Q: What are the two sequences?

A: The target is MutT, a NUDIX-family 8-oxo-dGTP pyrophosphatase from Pseudovibrio: MQPRHKAYVYMTCGTHLLVFDEPETNIAGTLQVPGGTLDPGESYLQAARREFEEETGLSVTGALEHFEGHDYFYDHSKTLDAELHRRRFFHLNVQEKAKQNWDHYEMTPNDGGDPILFRFFWVDLANNETKSKLMMHGGFDLPLQQLCKRLNIAQ

The starting design is an 87-residue minibinder: MKRKGITRKELVEEARSAVEEGIKGFPGVKKLTIIPDFSDPDNPSVYVLIIAELDSEEETERLLIAAQKAINEKDILGYIIIKNENQ

Predicted structure:
Amino acid sequence: MQPRHKAYVYMTCGTHLLVFDEPETNIAGTLQVPGGTLDPGESYLQAARREFEEETGLSVTGALEHFEGHDYFYDHSKTLDAELHRRRFFHLNVQEKAKQNWDHYEMTPNDGGDPILFRFFWVDLANNETKSKLMMHGGFDLPLQQLCKRLNIAQ
Amino acid sequence: MKRKGITRKELVEEARSAVEEGIKGFPGVKKLTIIPDFSDPDNPSVYVLIIAELDSEEETERLLIAAQKAINEKDILGYIIIKNENQ
Repeated sequence: MQPRHKAYVYMTCGTHLLVFDEPETNIAGTLQVPGGTLDPGESYLQAARREFEEETGLSVTGALEHFEGHDYFYDHSKTLDAELHRRRFFHLNVQEKAKQNWDHYEMTPNDGGDPILFRFFWVDLANNETKSKLMMHGGFDLPLQQLCKRLNIAQ
Repeated sequence: MKRKGITRKELVEEARSAVEEGIKGFPGVKKLTIIPDFSDPDNPSVYVLIIAELDSEEETERLLIAAQKAINEKDILGYIIIKNENQ
């Protein structure tokens, strides 16, 4: 079984994390971070940079630092569509926010559907009320725990 | 409705028992955590987090398959996440 190699970027400014959701799809309210599948010949670092810039419309202005990784797997046994994702997570620390909140369209979704609206905003990881409302599914909350350790944020 | 009315605690205990049995042949496993997900109350599911020291991709794949098989045999919906500390 060959893994799909995935790279993701957790961008912070102080204790604030950049996230987005898809307000017009059936997963509205589920928070995501920029990232995606490696192109042929890419390193995880190269893919992290490319996906970040494509999805956010921002330029990477600092070092992307690998801080965590895991393998994510499911197979419902009644299908032949087992999926193994090998994920690597990168931290991008910036001294100031280039934008406070914005929308950006994914014009060529992988499934060939209509453009997808991504809505970007910041969440304060030091605010316990805000942090308790984070809805990061699919195992993306696990690197967040490691990120909080890097930032010396409780919990 | 096989899981109707199951509590979070009951789901975790059932999944943990199944996974522990299914992965007992993997001495590299260091920690097993079961995280219940009731966001769809009609289809409760689990995330099975395994922290392990594994020596190869083949061993990782065997562990993933063993863990997934364990919950599938109990009709527990779920996803396997492995952190291999040797990577």

Every structure and outcome here is computed rather than measured.

Q: Where does the binder sit?

A: Its third strand pairs with the target strand running from Glu68 to Tyr74. Its second helix lies over target Phe73, Leu84, Arg86 and Met1, while its second strand reaches target Gly138 and Leu142.

Q: In the first trial, does methionine in place of binder Gln68 strengthen the predicted hold?

A: No, it stays roughly where it was. In the second helix, glutamine touches target Phe73 and hydrogen-bonds to the backbone of target Asp75. Methionine trades that bond for nonpolar contact with target Phe73 and Tyr74, apparently an even exchange. The parent sequence, meaning the best so far, is unchanged.

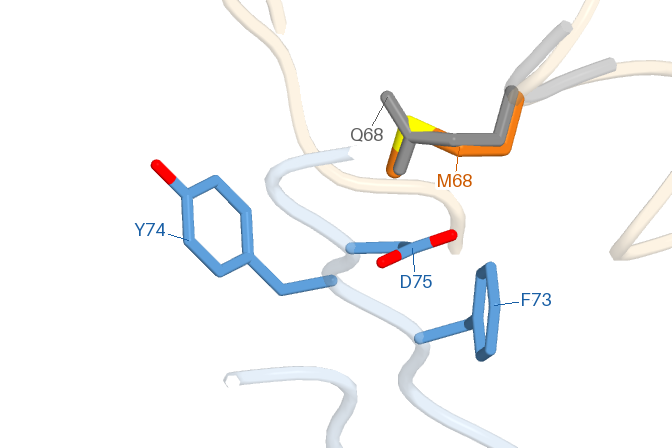
Methionine in place of Gln68 near target Phe73, Tyr74 and Asp75, with the old side chain gray, the new orange and target residues blue. Throughout, dashed lines are the polar contacts of just the one model drawn; some don't hold up in repeat predictions, and the text doesn't count them.

Q: My colleague expects poorer binding from that methionine together with alanine in place of Leu64. Is that so?

A: No, predicted binding is far stronger, and both mutations enter the parent sequence. Leu64 touches target Phe73 and Leu84; alanine keeps only Phe73, while Met68 meets target Phe73 and Ala82. Binder Thr60 now reaches Phe73 too, and binder Asn72 engages target Asp75 and Lys78. Since methionine alone changes little, the smaller residue probably lets the helix settle, though alanine is untested by itself.

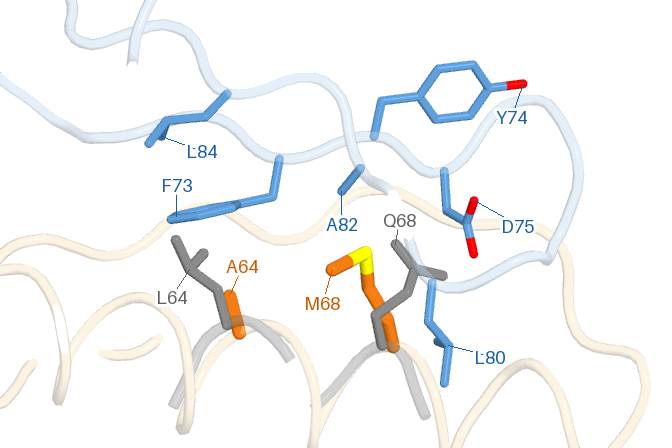
Alanine at 64 and methionine at 68 near target Phe73, Ala82 and Leu84.

Q: True or false: lysine in place of Glu13 plus valine in place of Ile82 loosens predicted binding.

A: False; it is roughly equal, so neither is kept. Position 13, in the first helix, has no steady target contact either way. In the third strand, valine preserves isoleucine's backbone hydrogen bond with target Asp71 and its contact with target Phe73.

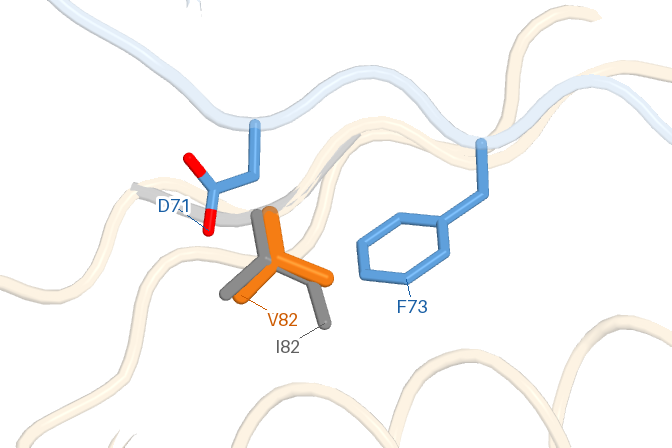
Valine in place of Ile82 beside target Asp71 and Phe73.

Q: Would ordering phenylalanine in place of Gln87 give me a better binder?

A: No, the prediction is a worse one. The terminal glutamine only grazes target Arg86 and Arg88, and phenylalanine only grazes target Asp71 and Arg86. Such faint contacts do not explain the loss.

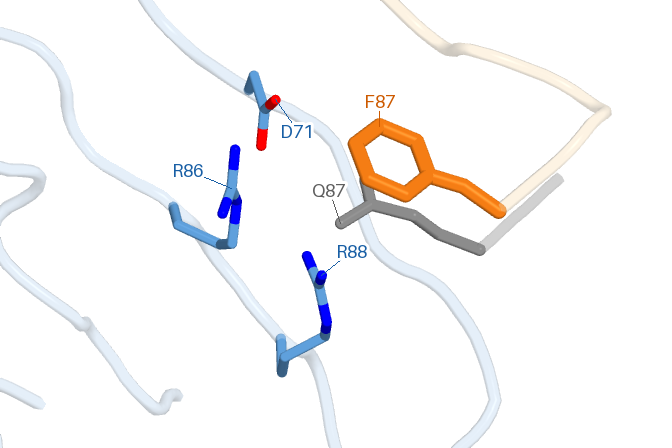
Phenylalanine in place of Gln87 near target Asp71, Arg86 and Arg88.

Q: What is the net effect of tryptophan in place of Glu61 and lysine in place of Ile80?

A: A large predicted loss. In the parent sequence, helical Glu61 hydrogen-bonds to the backbone of target Met1, and Ile80 pairs its backbone with target Phe73. The variant cannot be placed reliably, so either the added bulk or the new charge could be responsible.

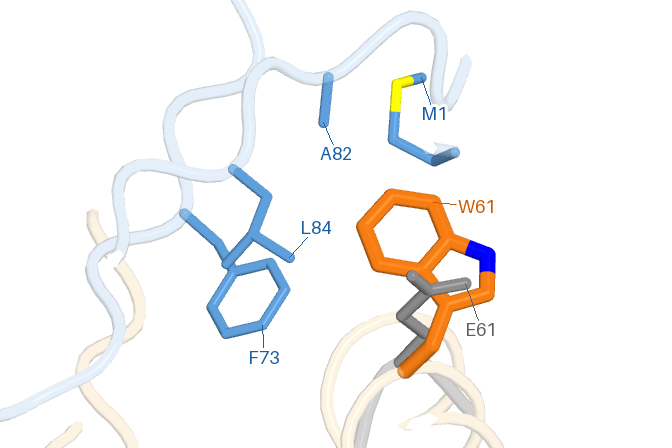
Tryptophan in place of Glu61 near target Met1, Phe73 and Leu84.

Q: Does tyrosine in place of Leu49 strengthen the hold?

A: Yes, predicted binding improves, and tyrosine is carried forward. In the parent sequence, this second-strand leucine makes no steady target contact. Tyrosine rests against target Leu142 and hydrogen-bonds to target Asp141, so its longer reach plausibly bridges a gap.

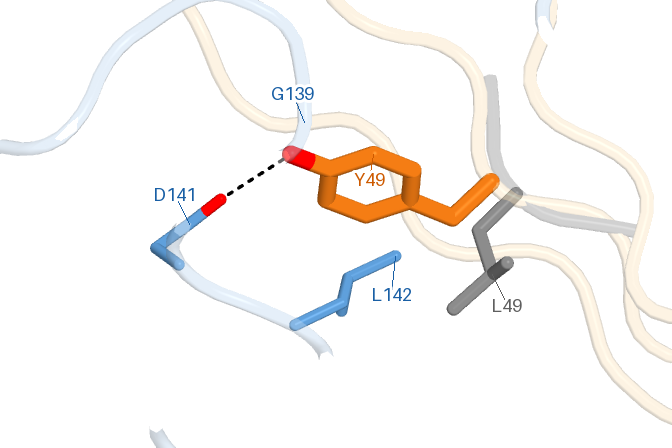
Tyrosine in place of Leu49 beside target Asp141 and Leu142.

Q: My colleague expects poorer binding with lysine in place of binder Asp75, tryptophan in place of Tyr79 and threonine in place of Ile81. Your opinion?

A: The prediction agrees: far poorer. Binder Asp75, in a loop, loses its salt bridge to target Lys78. Tryptophan keeps tyrosine's contacts with target Tyr72 and Tyr74, but threonine touches only target His70, where isoleucine also reaches Tyr72. No single mutation can be blamed.

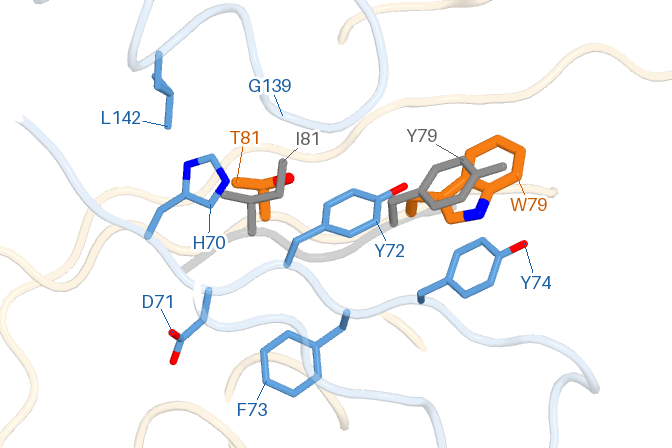
Tryptophan at 79 and threonine at 81 near target His70, Tyr72 and Tyr74.

Q: True or false: valine in place of Asn72 loosens predicted binding.

A: True, by a wide margin. Both residues touch target Lys78 from the second helix, but only asparagine hydrogen-bonds to target Asp75. Losing that bond is a likely cause, and valine also suits helices poorly.

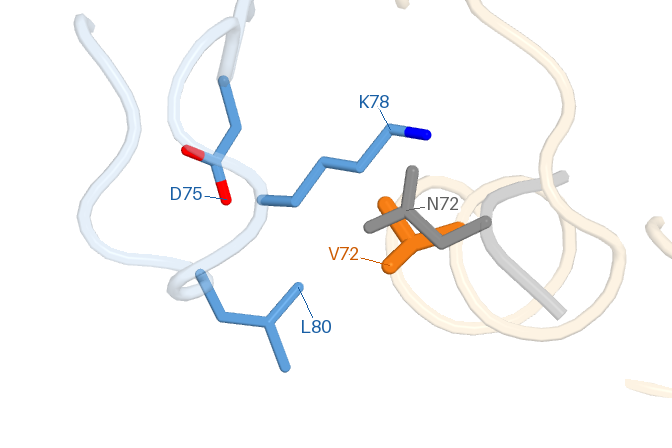
Valine in place of Asn72 near target Asp75 and Lys78.

Q: Would ordering lysine in place of Ile81 give me a better binder?

A: No, it is predicted to be far worse. Isoleucine nestles against target His70 and Tyr72, whereas the lysine variant finds no dependable position on the target. Burying a charge against those rings is probably costly.

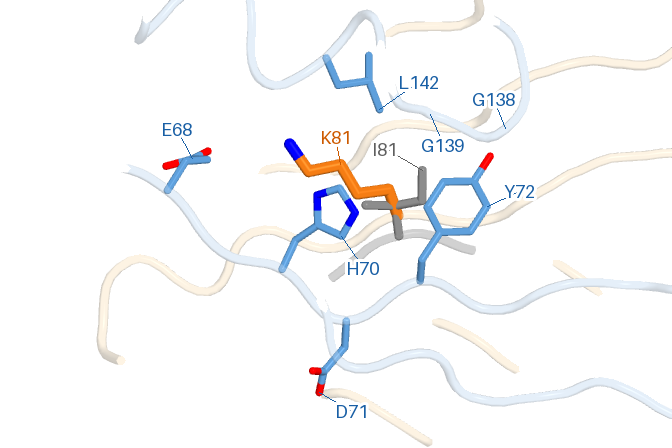
Lysine in place of Ile81 near target His70, Tyr72 and Leu142.

Q: What is the net effect of alanine in place of Ile82?

A: A large loss in modelled binding. The backbone bond with target Asp71 survives, but this position no longer touches target Phe73, and neither does binder Thr60. Since valine is tolerated, the position seems to need enough nonpolar bulk to reach that ring.

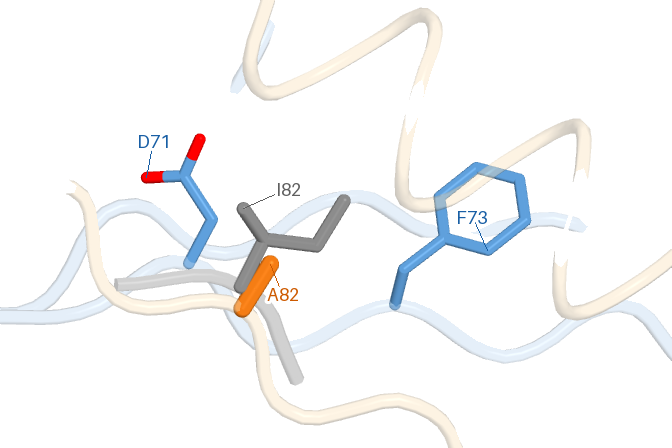
Alanine in place of Ile82 beside target Asp71 and Phe73.

Q: Do asparagine in place of Glu57, threonine in place of Asn72 and arginine in place of Lys83 strengthen the hold?

A: No, predicted binding gets much weaker. Arginine keeps lysine's salt bridge with target Glu68. However, position 57 swaps its salt bridge to target Arg86 for a hydrogen bond, and threonine loses the bond to target Asp75 and scarcely reaches target Lys78. That echoes valine at 72, though the causes cannot be separated.

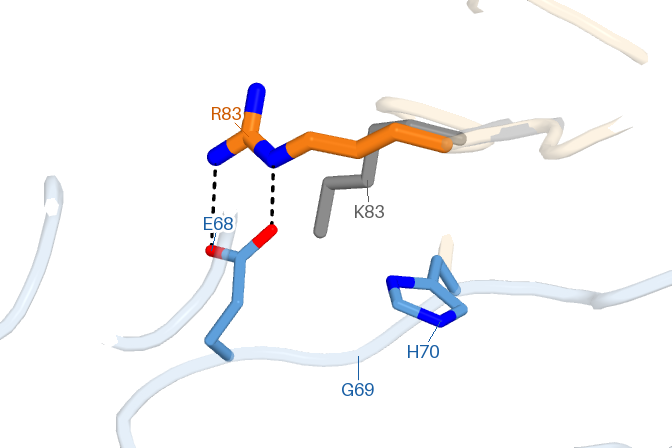
Arginine in place of Lys83 near target Glu68, Gly69 and His70.

Q: My colleague expects poorer binding with lysine in place of Arg8, valine in place of Ala18 and arginine in place of Lys31. Is that so?

A: No, predicted binding is stronger, and all three join the parent sequence. These positions, in the first helix and first strand, lack steady target contacts before and after, so the interface does not explain the gain.

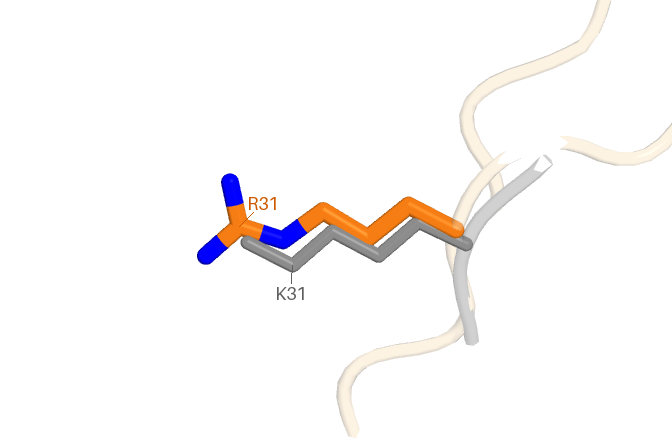
Arginine in place of Lys31, with no target residue close enough to draw.

Q: True or false: glycine in place of Ile80 loosens predicted binding.

A: True, greatly. The backbone bond with target Phe73 remains, but isoleucine's contact with the ring disappears, and the second helix rearranges its contacts. Glycine probably leaves a hollow and makes the strand more flexible.

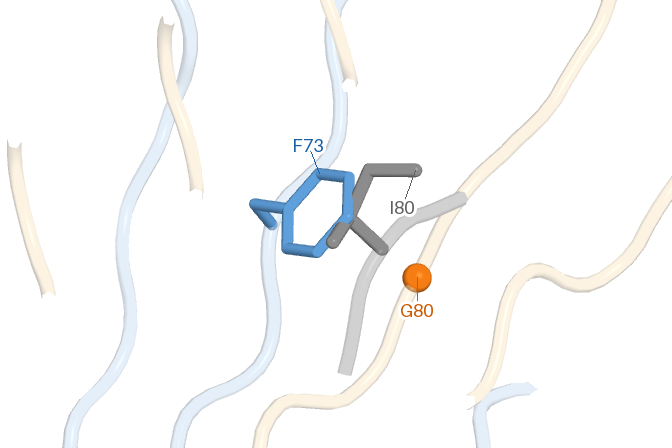
Glycine in place of Ile80 beside target Phe73.

Q: Would ordering arginine in place of Glu61 with glutamate in place of binder Asp75 give me a better binder?

A: No, a worse one is predicted. Arginine hardly meets target Met1, which Glu61 lies against. Glutamate at 75 loses the salt bridge with target Lys78 despite keeping the charge, suggesting that length matters there. Either change could account for the decline.

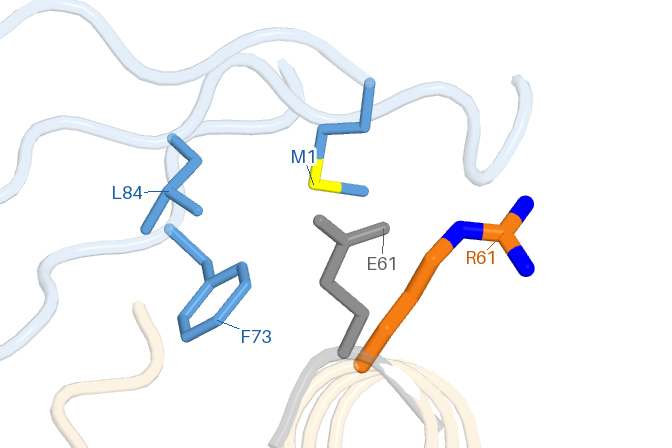
Arginine in place of Glu61 near target Met1, Phe73 and Leu84.

Q: What is the net effect of phenylalanine in place of Ile80 and glutamine in place of Ile81?

A: A large computed loss. In the parent sequence, Ile80 touches target Phe73, and Ile81 touches target His70, Tyr72 and Leu142. The variant has no trustworthy placement; crowding at 80 and polarity at 81 are both possible reasons.

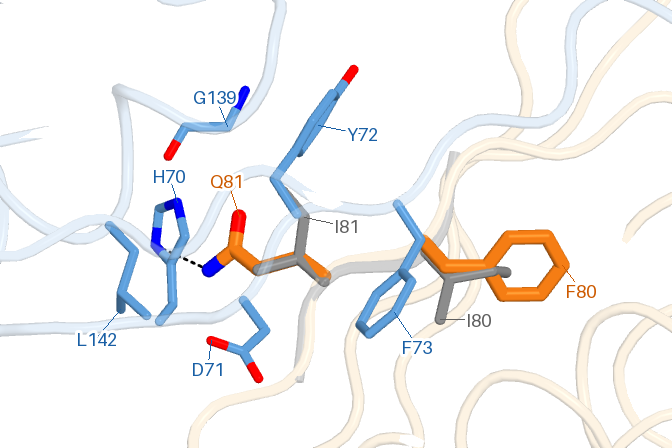
Phenylalanine at 80 and glutamine at 81 near target His70, Tyr72, Phe73 and Leu142.

Q: Do glutamate in place of Tyr49 and histidine in place of Met68 strengthen the hold?

A: No, predicted binding weakens sharply. Glutamate still touches target Leu142 but brings a negative charge near target Asp141, where repulsion is likely. Histidine shifts from methionine's target partners, Asp75 and Ala82, to Phe73 and Asp75, and binder Asn72 loses its hydrogen bond. Both mutations may contribute.

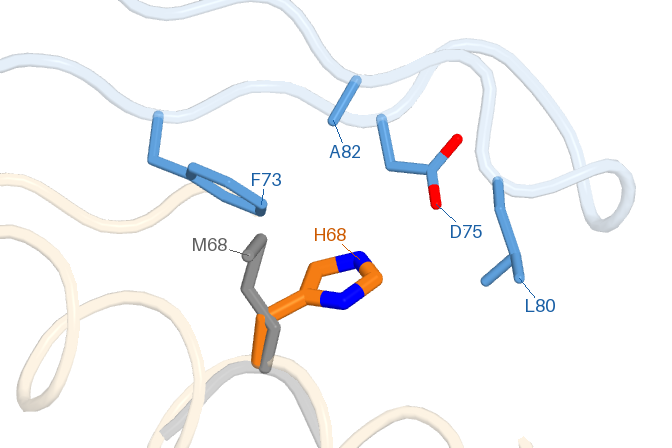
Histidine in place of Met68 near target Phe73, Asp75 and Ala82.

Q: My colleague expects poorer binding with aspartate in place of Glu61 and alanine in place of Ile81. Your opinion?

A: The prediction agrees, and the drop is large. Aspartate keeps contact with target Met1 and adds a hydrogen bond to its backbone. Alanine still touches target His70 and Tyr72 but misses Leu142. Thinner packing is a plausible cause, though this pair does not isolate it.

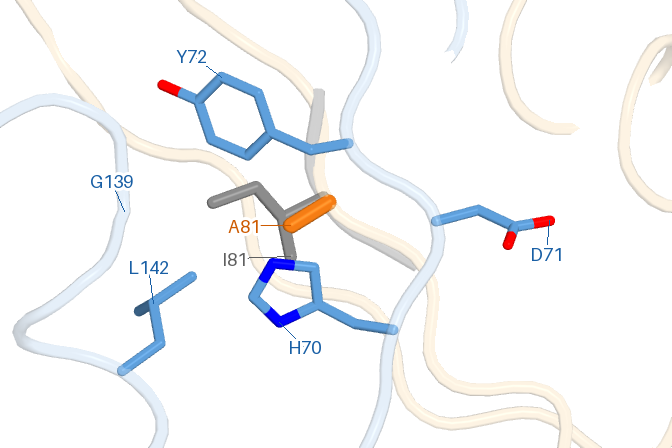
Alanine in place of Ile81 near target His70, Tyr72 and Leu142.

Q: Which design is best overall?

A: The one carrying Lys8, Val18, Arg31, Tyr49, Ala64 and Met68. It is predicted to bind far better than the start, with a confidently modelled interface: MKRKGITKKELVEEARSVVEEGIKGFPGVKRLTIIPDFSDPDNPSVYVYIIAELDSEEETERLAIAAMKAINEKDILGYIIIKNENQ

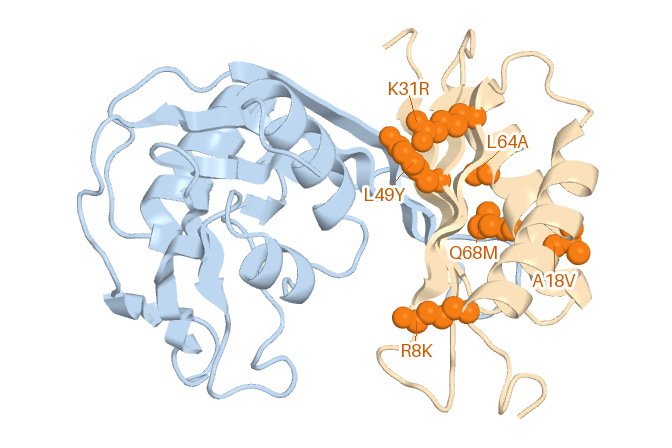
The final complex, with the target pale blue, the binder pale orange and side chains that differ from the start as orange spheres.

Q: What does this target want from a binder?

A: The predictions favor a strand paired with target Asp71 and Phe73 and lined with branched nonpolar side chains: isoleucine at binder 80 and 81, and isoleucine or valine at 82. They favor small Ala64, alongside Met68, over target Phe73, and tyrosine at 49 against target Leu142, although its hydrogen bond to Asp141 is absent from the final model.

Around that core, they favor binder Asn72 bonded to target Asp75. The best design also retains salt bridges from binder Glu57, Asp75 and Lys83 to target Arg86, Lys78 and Glu68, respectively. The predictions argue against stripping bulk from 80 or 82, placing charge at 81 and losing the hydrogen bond at 72, and less certainly against an acidic residue at 49.